Mutating a minibinder against Staphylococcus aureus LytR

The starting design is an 83-residue minibinder that rests its first two helices, and the loop between them, against the response regulatory domain of the Staphylococcus aureus transcriptional regulatory protein LytR. All structures and binding outcomes here are computational estimates, and none has been measured.

Target sequence: KALIIDDEPLARNELTYLLNEIGGFEEINEAENVKETLEALLINQYDIIFLDVNLMDENGIELGAKIQKMKEPPAIIFATAHDQYAVQAFELNATDYILKPFGQKRIEQAVNKVR

Starting design: SRLRRLRREAERIYRLFQQKREEGRDFGEEQIRELEKLFIRAVVREARRLPPEAREEIYDLLDELFRDDPDLREEFRRVRREQ

The two are predicted to dock like this:
Amino acid sequence: KALIIDDEPLARNELTYLLNEIGGFEEINEAENVKETLEALLINQYDIIFLDVNLMDENGIELGAKIQKMKEPPAIIFATAHDQYAVQAFELNATDYILKPFGQKRIEQAVNKVR
Amino acid sequence: SRLRRLRREAERIYRLFQQKREEGRDFGEEQIRELEKLFIRAVVREARRLPPEAREEIYDLLDELFRDDPDLREEFRRVRREQ
């Protein structure tokens, strides 16, 4: 299972398309804000989360830090337009940090780190 | 409406937190608390975008939901004051 967290519909659609091209996901869920993210996390267990740093209602780095404290945390791949948070992502032990616009090879490389 | 949607979302998510606390499998007590604080912040932030009467309905809902949880009630009131 994968969860895509991004408040931009086009970015979510592009990433969903790329993940379906890569294959291997039985379910891909989406969230556009913190409330939807919390609901998804309380209902499902995810193997991979793609997380934008700039959400309208919260800093994605801070949200990622809280997710990493779960008993069995999902792999977190930051997928964002901003490059200034890569050090913070590394300090959180994020699996990867990917800049928009998304390339298929780059997404596949990140996914392969989880498998 | 925006009020009705937010009310439903807040109630649903709070029930999910209570269920996870009872289950105890995926989260420790401290992790659930941290997520609950984030939930409170998100709901209050959205409520501030509502007309004053609707905003107060959301605040009344949160007071009721946290009636038996002094820590969450205190956190809600702290977040409300912080703006």

The binder's first helix lies along target Lys35, Glu39, Leu42 and Ile43, and its loop meets target Gln45, Met70 and Lys71. Its second helix covers target Val34 and Leu38 and forms salt bridges around them. Each round mutates the running best, initially this design.

What comes of changing arginine 25 to lysine, phenylalanine 27 to glutamate, valine 43 to aspartate and glutamate 46 to tryptophan? Computed binding goes down sharply. No reliable pose emerges, so the cause is uncertain. Binder Phe27 originally lies against target Met70 and binder Glu46 pairs with target Lys35, and neither replacement preserves that chemistry.

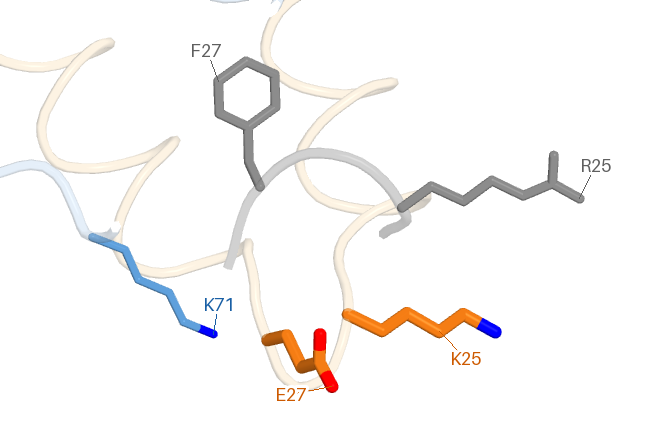
Phenylalanine 27 to glutamate and arginine 25 to lysine, with the old binder laid onto the new pose, old side chains in gray, new ones in orange and target Lys71 in blue. Throughout, dashed lines are the polar contacts of just the one model drawn; the description keeps to bonds found in a majority of the models.

How does leucine 16 to tyrosine fare? It is predicted to be very harmful. This first-helix leucine nestles against target Glu39, Leu42 and Ile43. The mutant cannot be placed with confidence, perhaps because a larger ring with a polar tip fits that patch poorly.

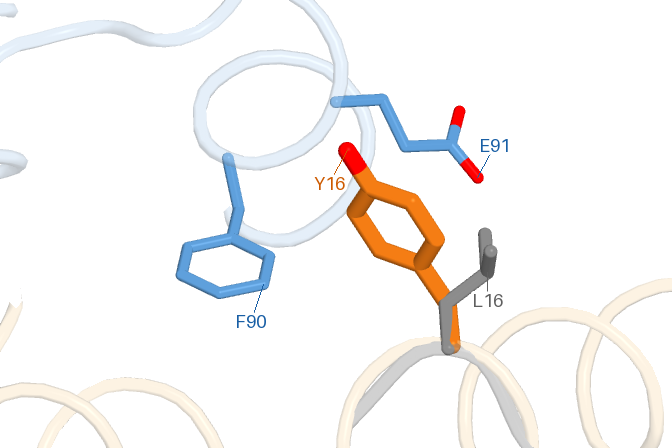
Leucine 16 to tyrosine, with target Phe90 and Glu91 and the old binder overlaid on the new pose.

What if the loop takes aspartate 26 to histidine and phenylalanine 27 to threonine? The design ranks far worse, and its pose is uncertain. The original side chains supply a hydrogen bond to target Gln45 and packing against target Met70, respectively. Both rounds replacing binder Phe27 suggest that its ring matters, though neither isolates it.

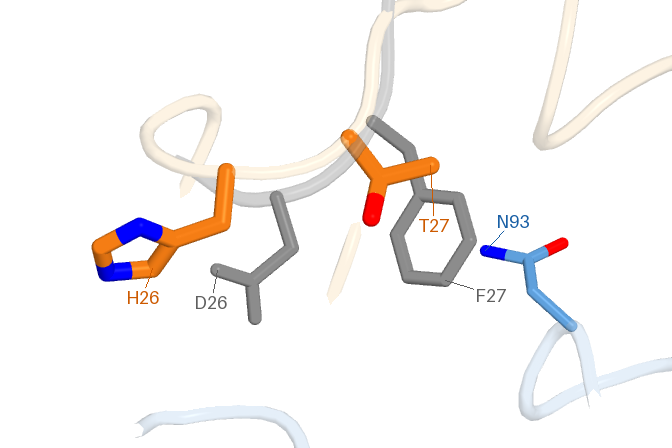
Aspartate 26 to histidine and phenylalanine 27 to threonine, with target Asn93 and the old binder overlaid on the new pose.

In the second helix, what do glutamate 34 to tyrosine and leucine 38 to glutamine do? They are expected to hurt greatly. No dependable pose remains. The first gives up a salt bridge to target Lys66, and the second puts a polar amide where leucine touches target Val34, Glu58 and Lys66. Either could be responsible.

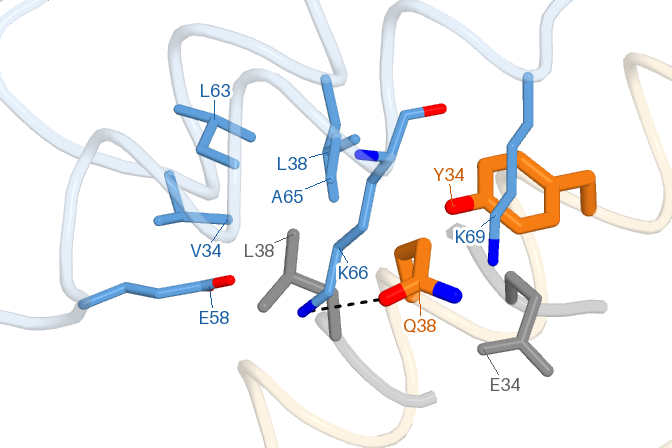
Leucine 38 to glutamine and glutamate 34 to tyrosine, with target Val34, Glu58, Lys66 and Lys69.

What follows from isoleucine 13 to tryptophan, glycine 28 to glutamate, leucine 38 to phenylalanine and arginine 45 to lysine? The result is a much poorer predicted binder, with no settled placement. The large rings may crowd their sites, and lysine may not reproduce the links from binder Arg45 to target Asp57 and Glu58.

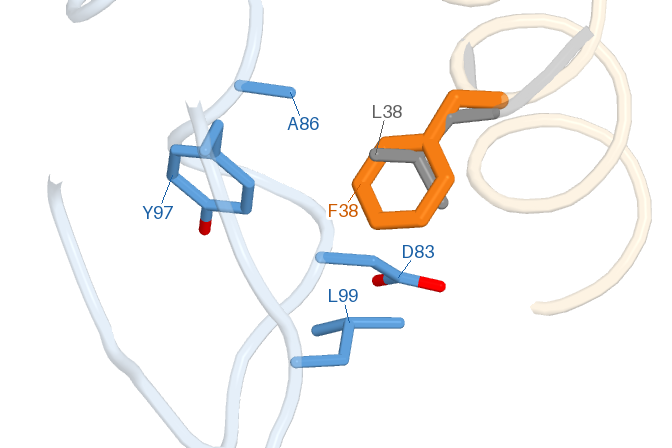
Leucine 38 to phenylalanine, with target Asp83, Ala86, Tyr97 and Leu99 and the old binder overlaid on the new pose.

What does leucine 38 to phenylalanine do alone? Computed binding falls steeply. The ring reaches target Glu62 and Leu63 and keeps Glu58 and Lys66, but leaves Val34. The contacts do not clearly explain so large a drop, though a rigid ring may be an awkward shape here.

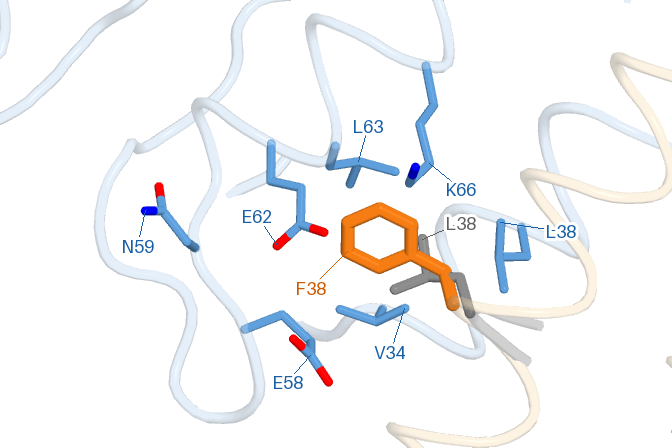
Leucine 38 to phenylalanine, with target Val34, Glu58, Glu62, Leu63 and Lys66.

How does lysine 20 to tryptophan, in the first helix, compare? It ranks worse. Tryptophan still touches target Leu42 and adds a hydrogen bond to its backbone. However, binder Gln31 loses its bond to the backbone of target Lys69, and binder Arg41 its salt bridge to target Glu62, which may outweigh the gain.

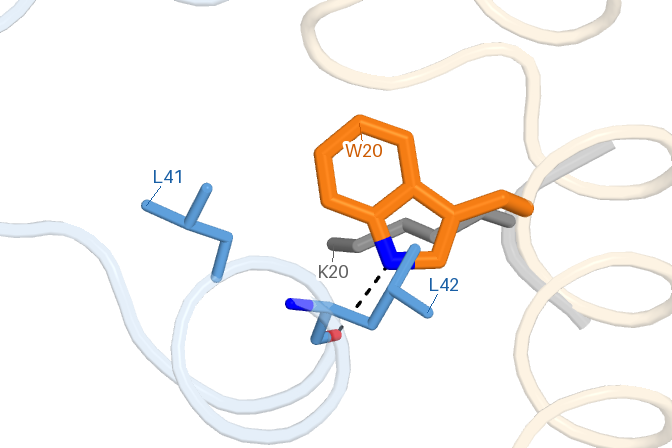
Lysine 20 to tryptophan, with target Leu41 and Leu42.

What happens with leucine 38 to methionine and glutamate 46 to aspartate? The pair is predicted to be helpful, and this design becomes the running best. Methionine keeps target Val34, Glu58 and Lys66 while adding Glu62 and Leu63, and aspartate retains the salt bridge to target Lys35. A flexible nonpolar chain may fit where a ring does not, but either mutation could account for the gain.

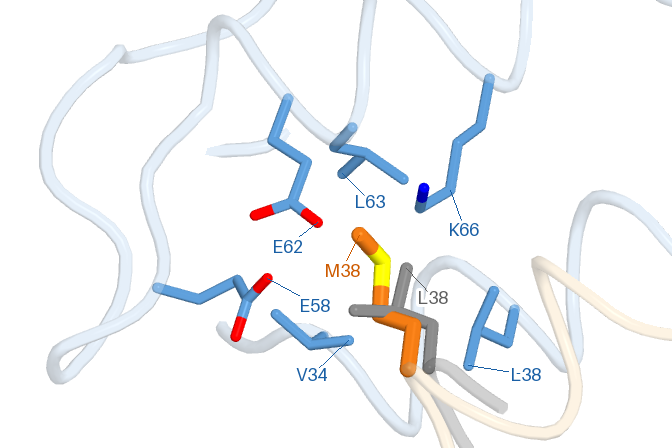
Leucine 38 to methionine, with target Val34, Glu58, Glu62, Leu63 and Lys66.

Where do glutamate 9 to glutamine and glutamine 31 to asparagine lead? Computed binding goes down a long way. In the first helix, binder Gln9 still touches target Lys35 but cannot form the old salt bridge. In the second, binder Asn31 adds a hydrogen bond to the backbone of target Lys66. The lost charge pair seems the likelier cause, even though repulsion from target Glu36 also disappears.

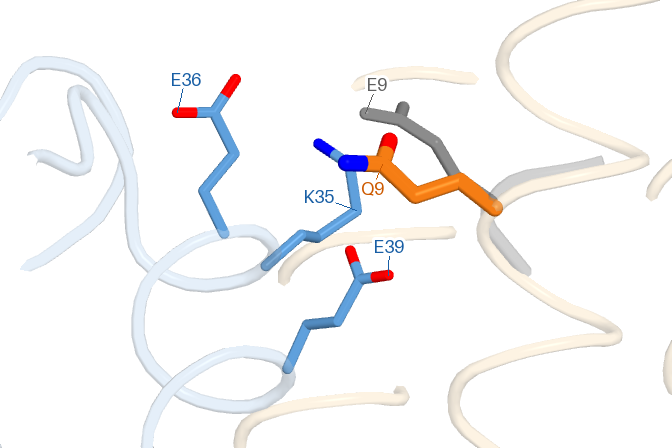
Glutamate 9 to glutamine, with target Lys35, Glu36 and Glu39.

What about aspartate 26 to arginine, glycine 28 to serine, glutamine 31 to asparagine and methionine 38 to leucine? This is a better predicted binder, and all four mutations carry forward. Binder Arg26 hydrogen bonds to the backbone of target Leu41, Leu42 and Asn44, and binder Asn31 to that of target Lys66 and Met70. Both donors suit the carbonyls exposed at helix ends, a plausible source of the gain. Binder Ser28 only grazes target Lys71, as glycine does, and the restored leucine reaches less of the target than methionine.

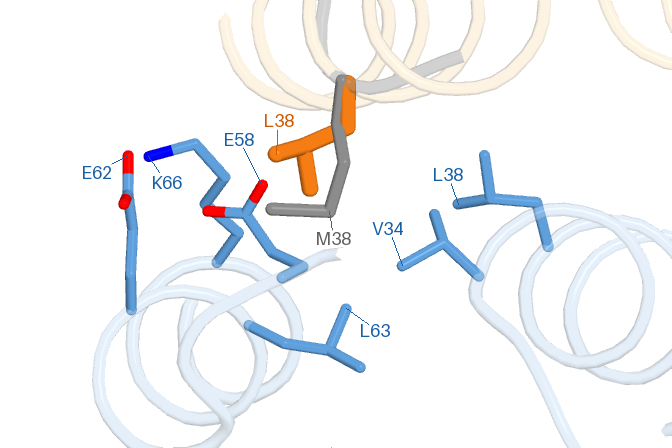
Methionine 38 to leucine, with target Val34, Glu58, Glu62, Leu63 and Lys66.

How do isoleucine 13 to aspartate and asparagine 31 to glutamine fare? They are predicted to be very harmful, and the pose becomes unreliable. Earlier designs dock with Gln31, so suspicion falls on the aspartate, which replaces nonpolar packing against target Lys35 and Glu39 with a charge that Glu39 could repel.

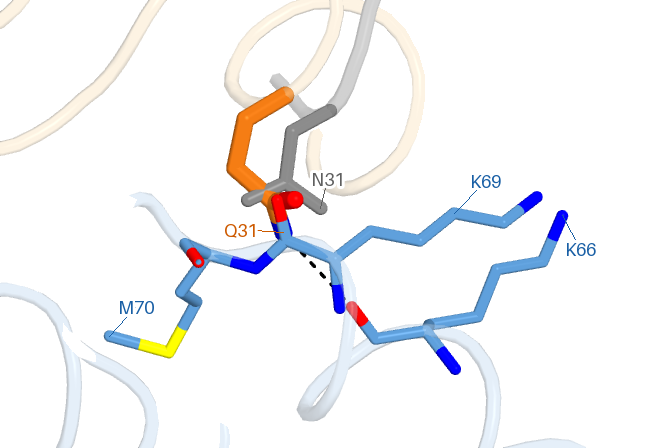
Asparagine 31 to glutamine, with target Lys66, Lys69 and Met70.

What results from asparagine 31 to valine, glutamate 34 to aspartate, glutamate 64 to arginine and aspartate 71 to glutamate? The design ranks worse. Valine touches target Lys69 and Met70 but cannot make asparagine's side-chain hydrogen bonds, a possible reason. Binder Asp34 keeps the salt bridge to target Lys69, while binder positions 64 and 71, in the third and fourth helices, make no lasting target contact.

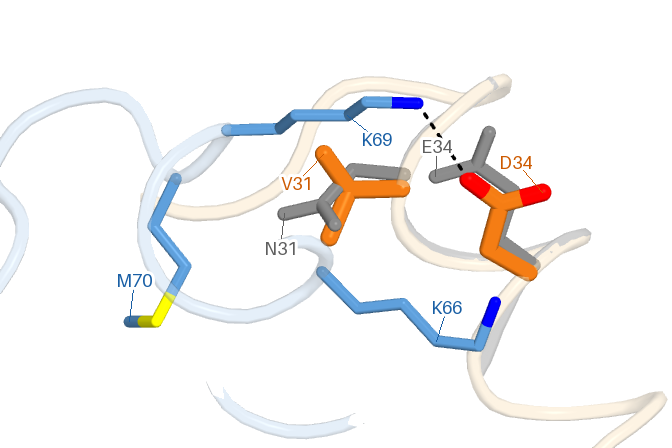
Asparagine 31 to valine and glutamate 34 to aspartate, with target Lys66, Lys69 and Met70.

What is the effect of leucine 38 to arginine? It is expected to hurt badly. Leucine lies against target Glu58 and Lys66, whereas the mutant finds no convincing pose. Despite the target glutamates nearby, this site appears to prefer a nonpolar, nonaromatic chain.

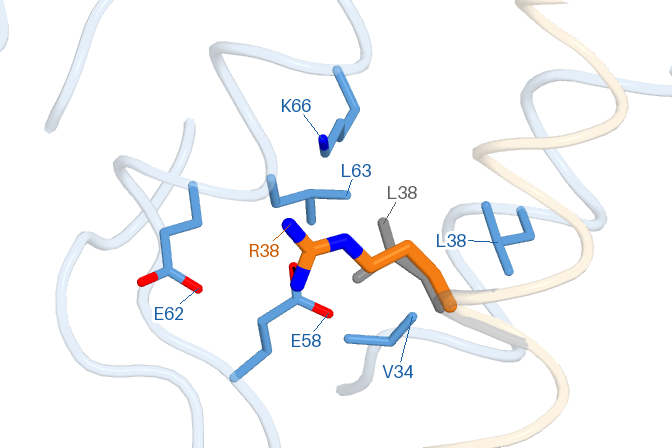
Leucine 38 to arginine, with target Val34, Glu58, Glu62 and Lys66.

How does the design respond to phenylalanine 17 to tyrosine, leucine 35 to threonine, leucine 38 to methionine and aspartate 46 to asparagine? Computed binding drops heavily, leaving the placement in doubt. Methionine is tolerated earlier, so likelier causes are the added polarity facing target Leu42 and Leu38 and the loss of an acid facing target Lys35.

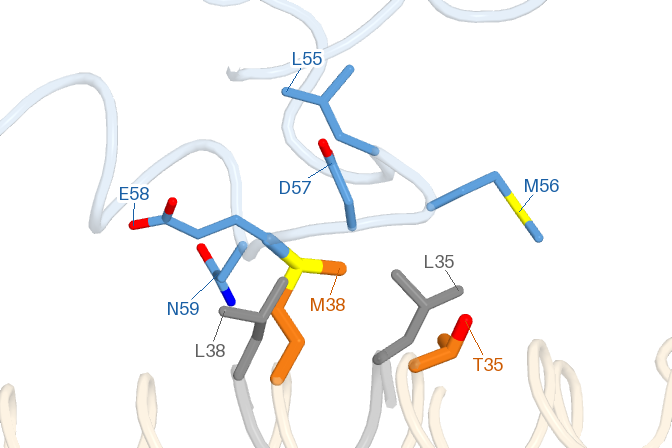
Leucine 38 to methionine and leucine 35 to threonine, with target Leu55 through Asn59 and the old binder overlaid on the new pose.

What comes of arginine 26 to aspartate, asparagine 31 to glutamate, glutamate 34 to aspartate and glutamate 64 to arginine? They give a poorer predicted binder. Binder Asp26 bonds to target Gln45 but lacks arginine's links to the target backbone, and binder Asp34 loses the salt bridge to target Lys69. Bonds from binder Glu31 to the backbone of target Met70 and Lys71 apparently do not compensate.

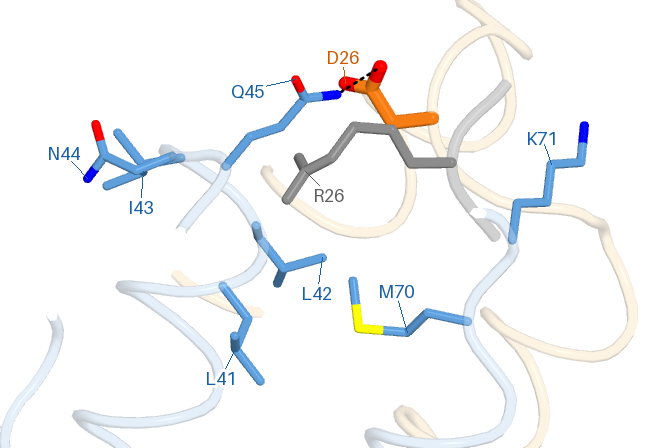
Arginine 26 to aspartate, with target Leu41, Leu42, Asn44, Gln45 and Lys71.

What does leucine 6 to aspartate do in the first helix? It ranks slightly better and is kept. Leucine touches target Lys35, while aspartate has no steady partner on the target, so the contacts do not explain this small gain.

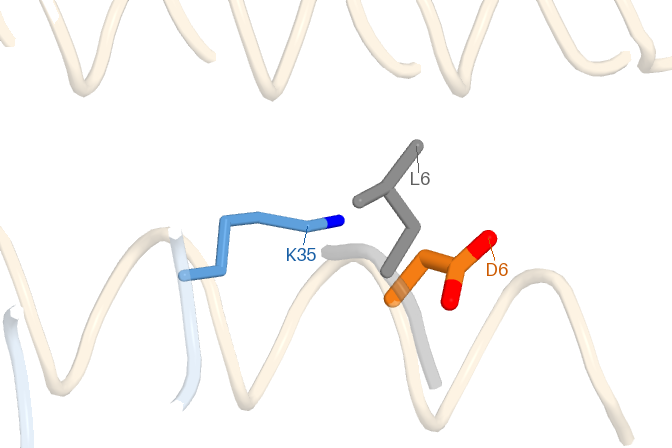
Leucine 6 to aspartate, with target Lys35.

What happens with phenylalanine 17 to proline, arginine 26 to glutamate, serine 28 to glycine and glutamate 64 to aspartate? The set is predicted to be very harmful, and no trustworthy pose emerges. Proline removes the ring facing target Leu42 and may distort the binder's first helix, while glutamate cannot donate arginine's side-chain hydrogen bonds.

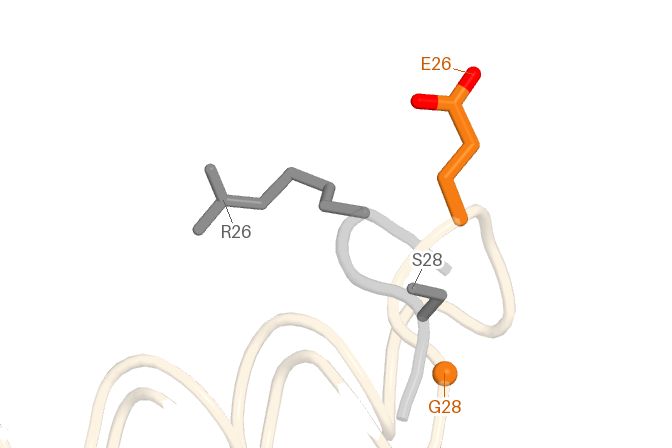
Arginine 26 to glutamate and serine 28 to glycine, with the old binder overlaid on the new pose and no target residue near enough to draw.

The overall best design ranks far better than the start. It carries leucine 6 to aspartate, aspartate 26 to arginine, glycine 28 to serine, glutamine 31 to asparagine and glutamate 46 to aspartate, and its interface is confidently predicted.

Final design: SRLRRDRREAERIYRLFQQKREEGRRFSEENIRELEKLFIRAVVRDARRLPPEAREEIYDLLDELFRDDPDLREEFRRVRREQ

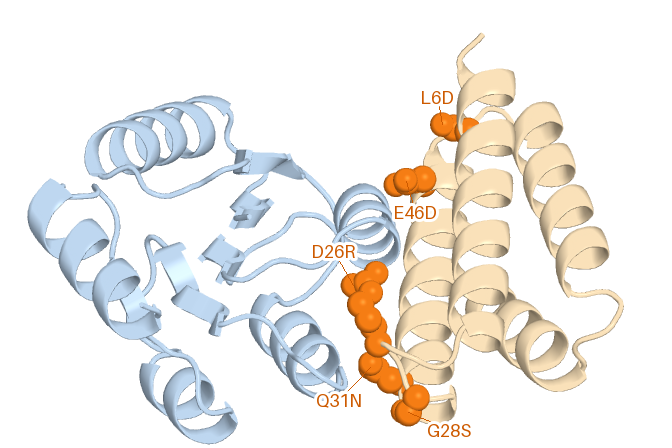
The whole final complex, with the target in pale blue, the binder in pale orange and side chains that differ from the start as orange spheres.

Against this target, the predictions favor a nonpolar center: binder Ile13 against target Lys35 and Glu39, binder Leu16, Phe17 and Phe27 around target Leu42, and binder Leu35 on target Leu38. Binder position 38, near target Val34, suits leucine or methionine. Around that center they favor acids at binder positions 9, 34 and 46 facing target lysines, and the donors Arg26 and Asn31 reaching the target backbone, although this evidence comes from combined mutations. Binder Arg12 and Arg41 pair with target glutamates but remain untested. The clearest choices to avoid are tyrosine at binder position 16, tryptophan at 20, and phenylalanine or arginine at 38. Less directly, the predictions also discourage making the center polar or neutralizing the acids beside target Lys35.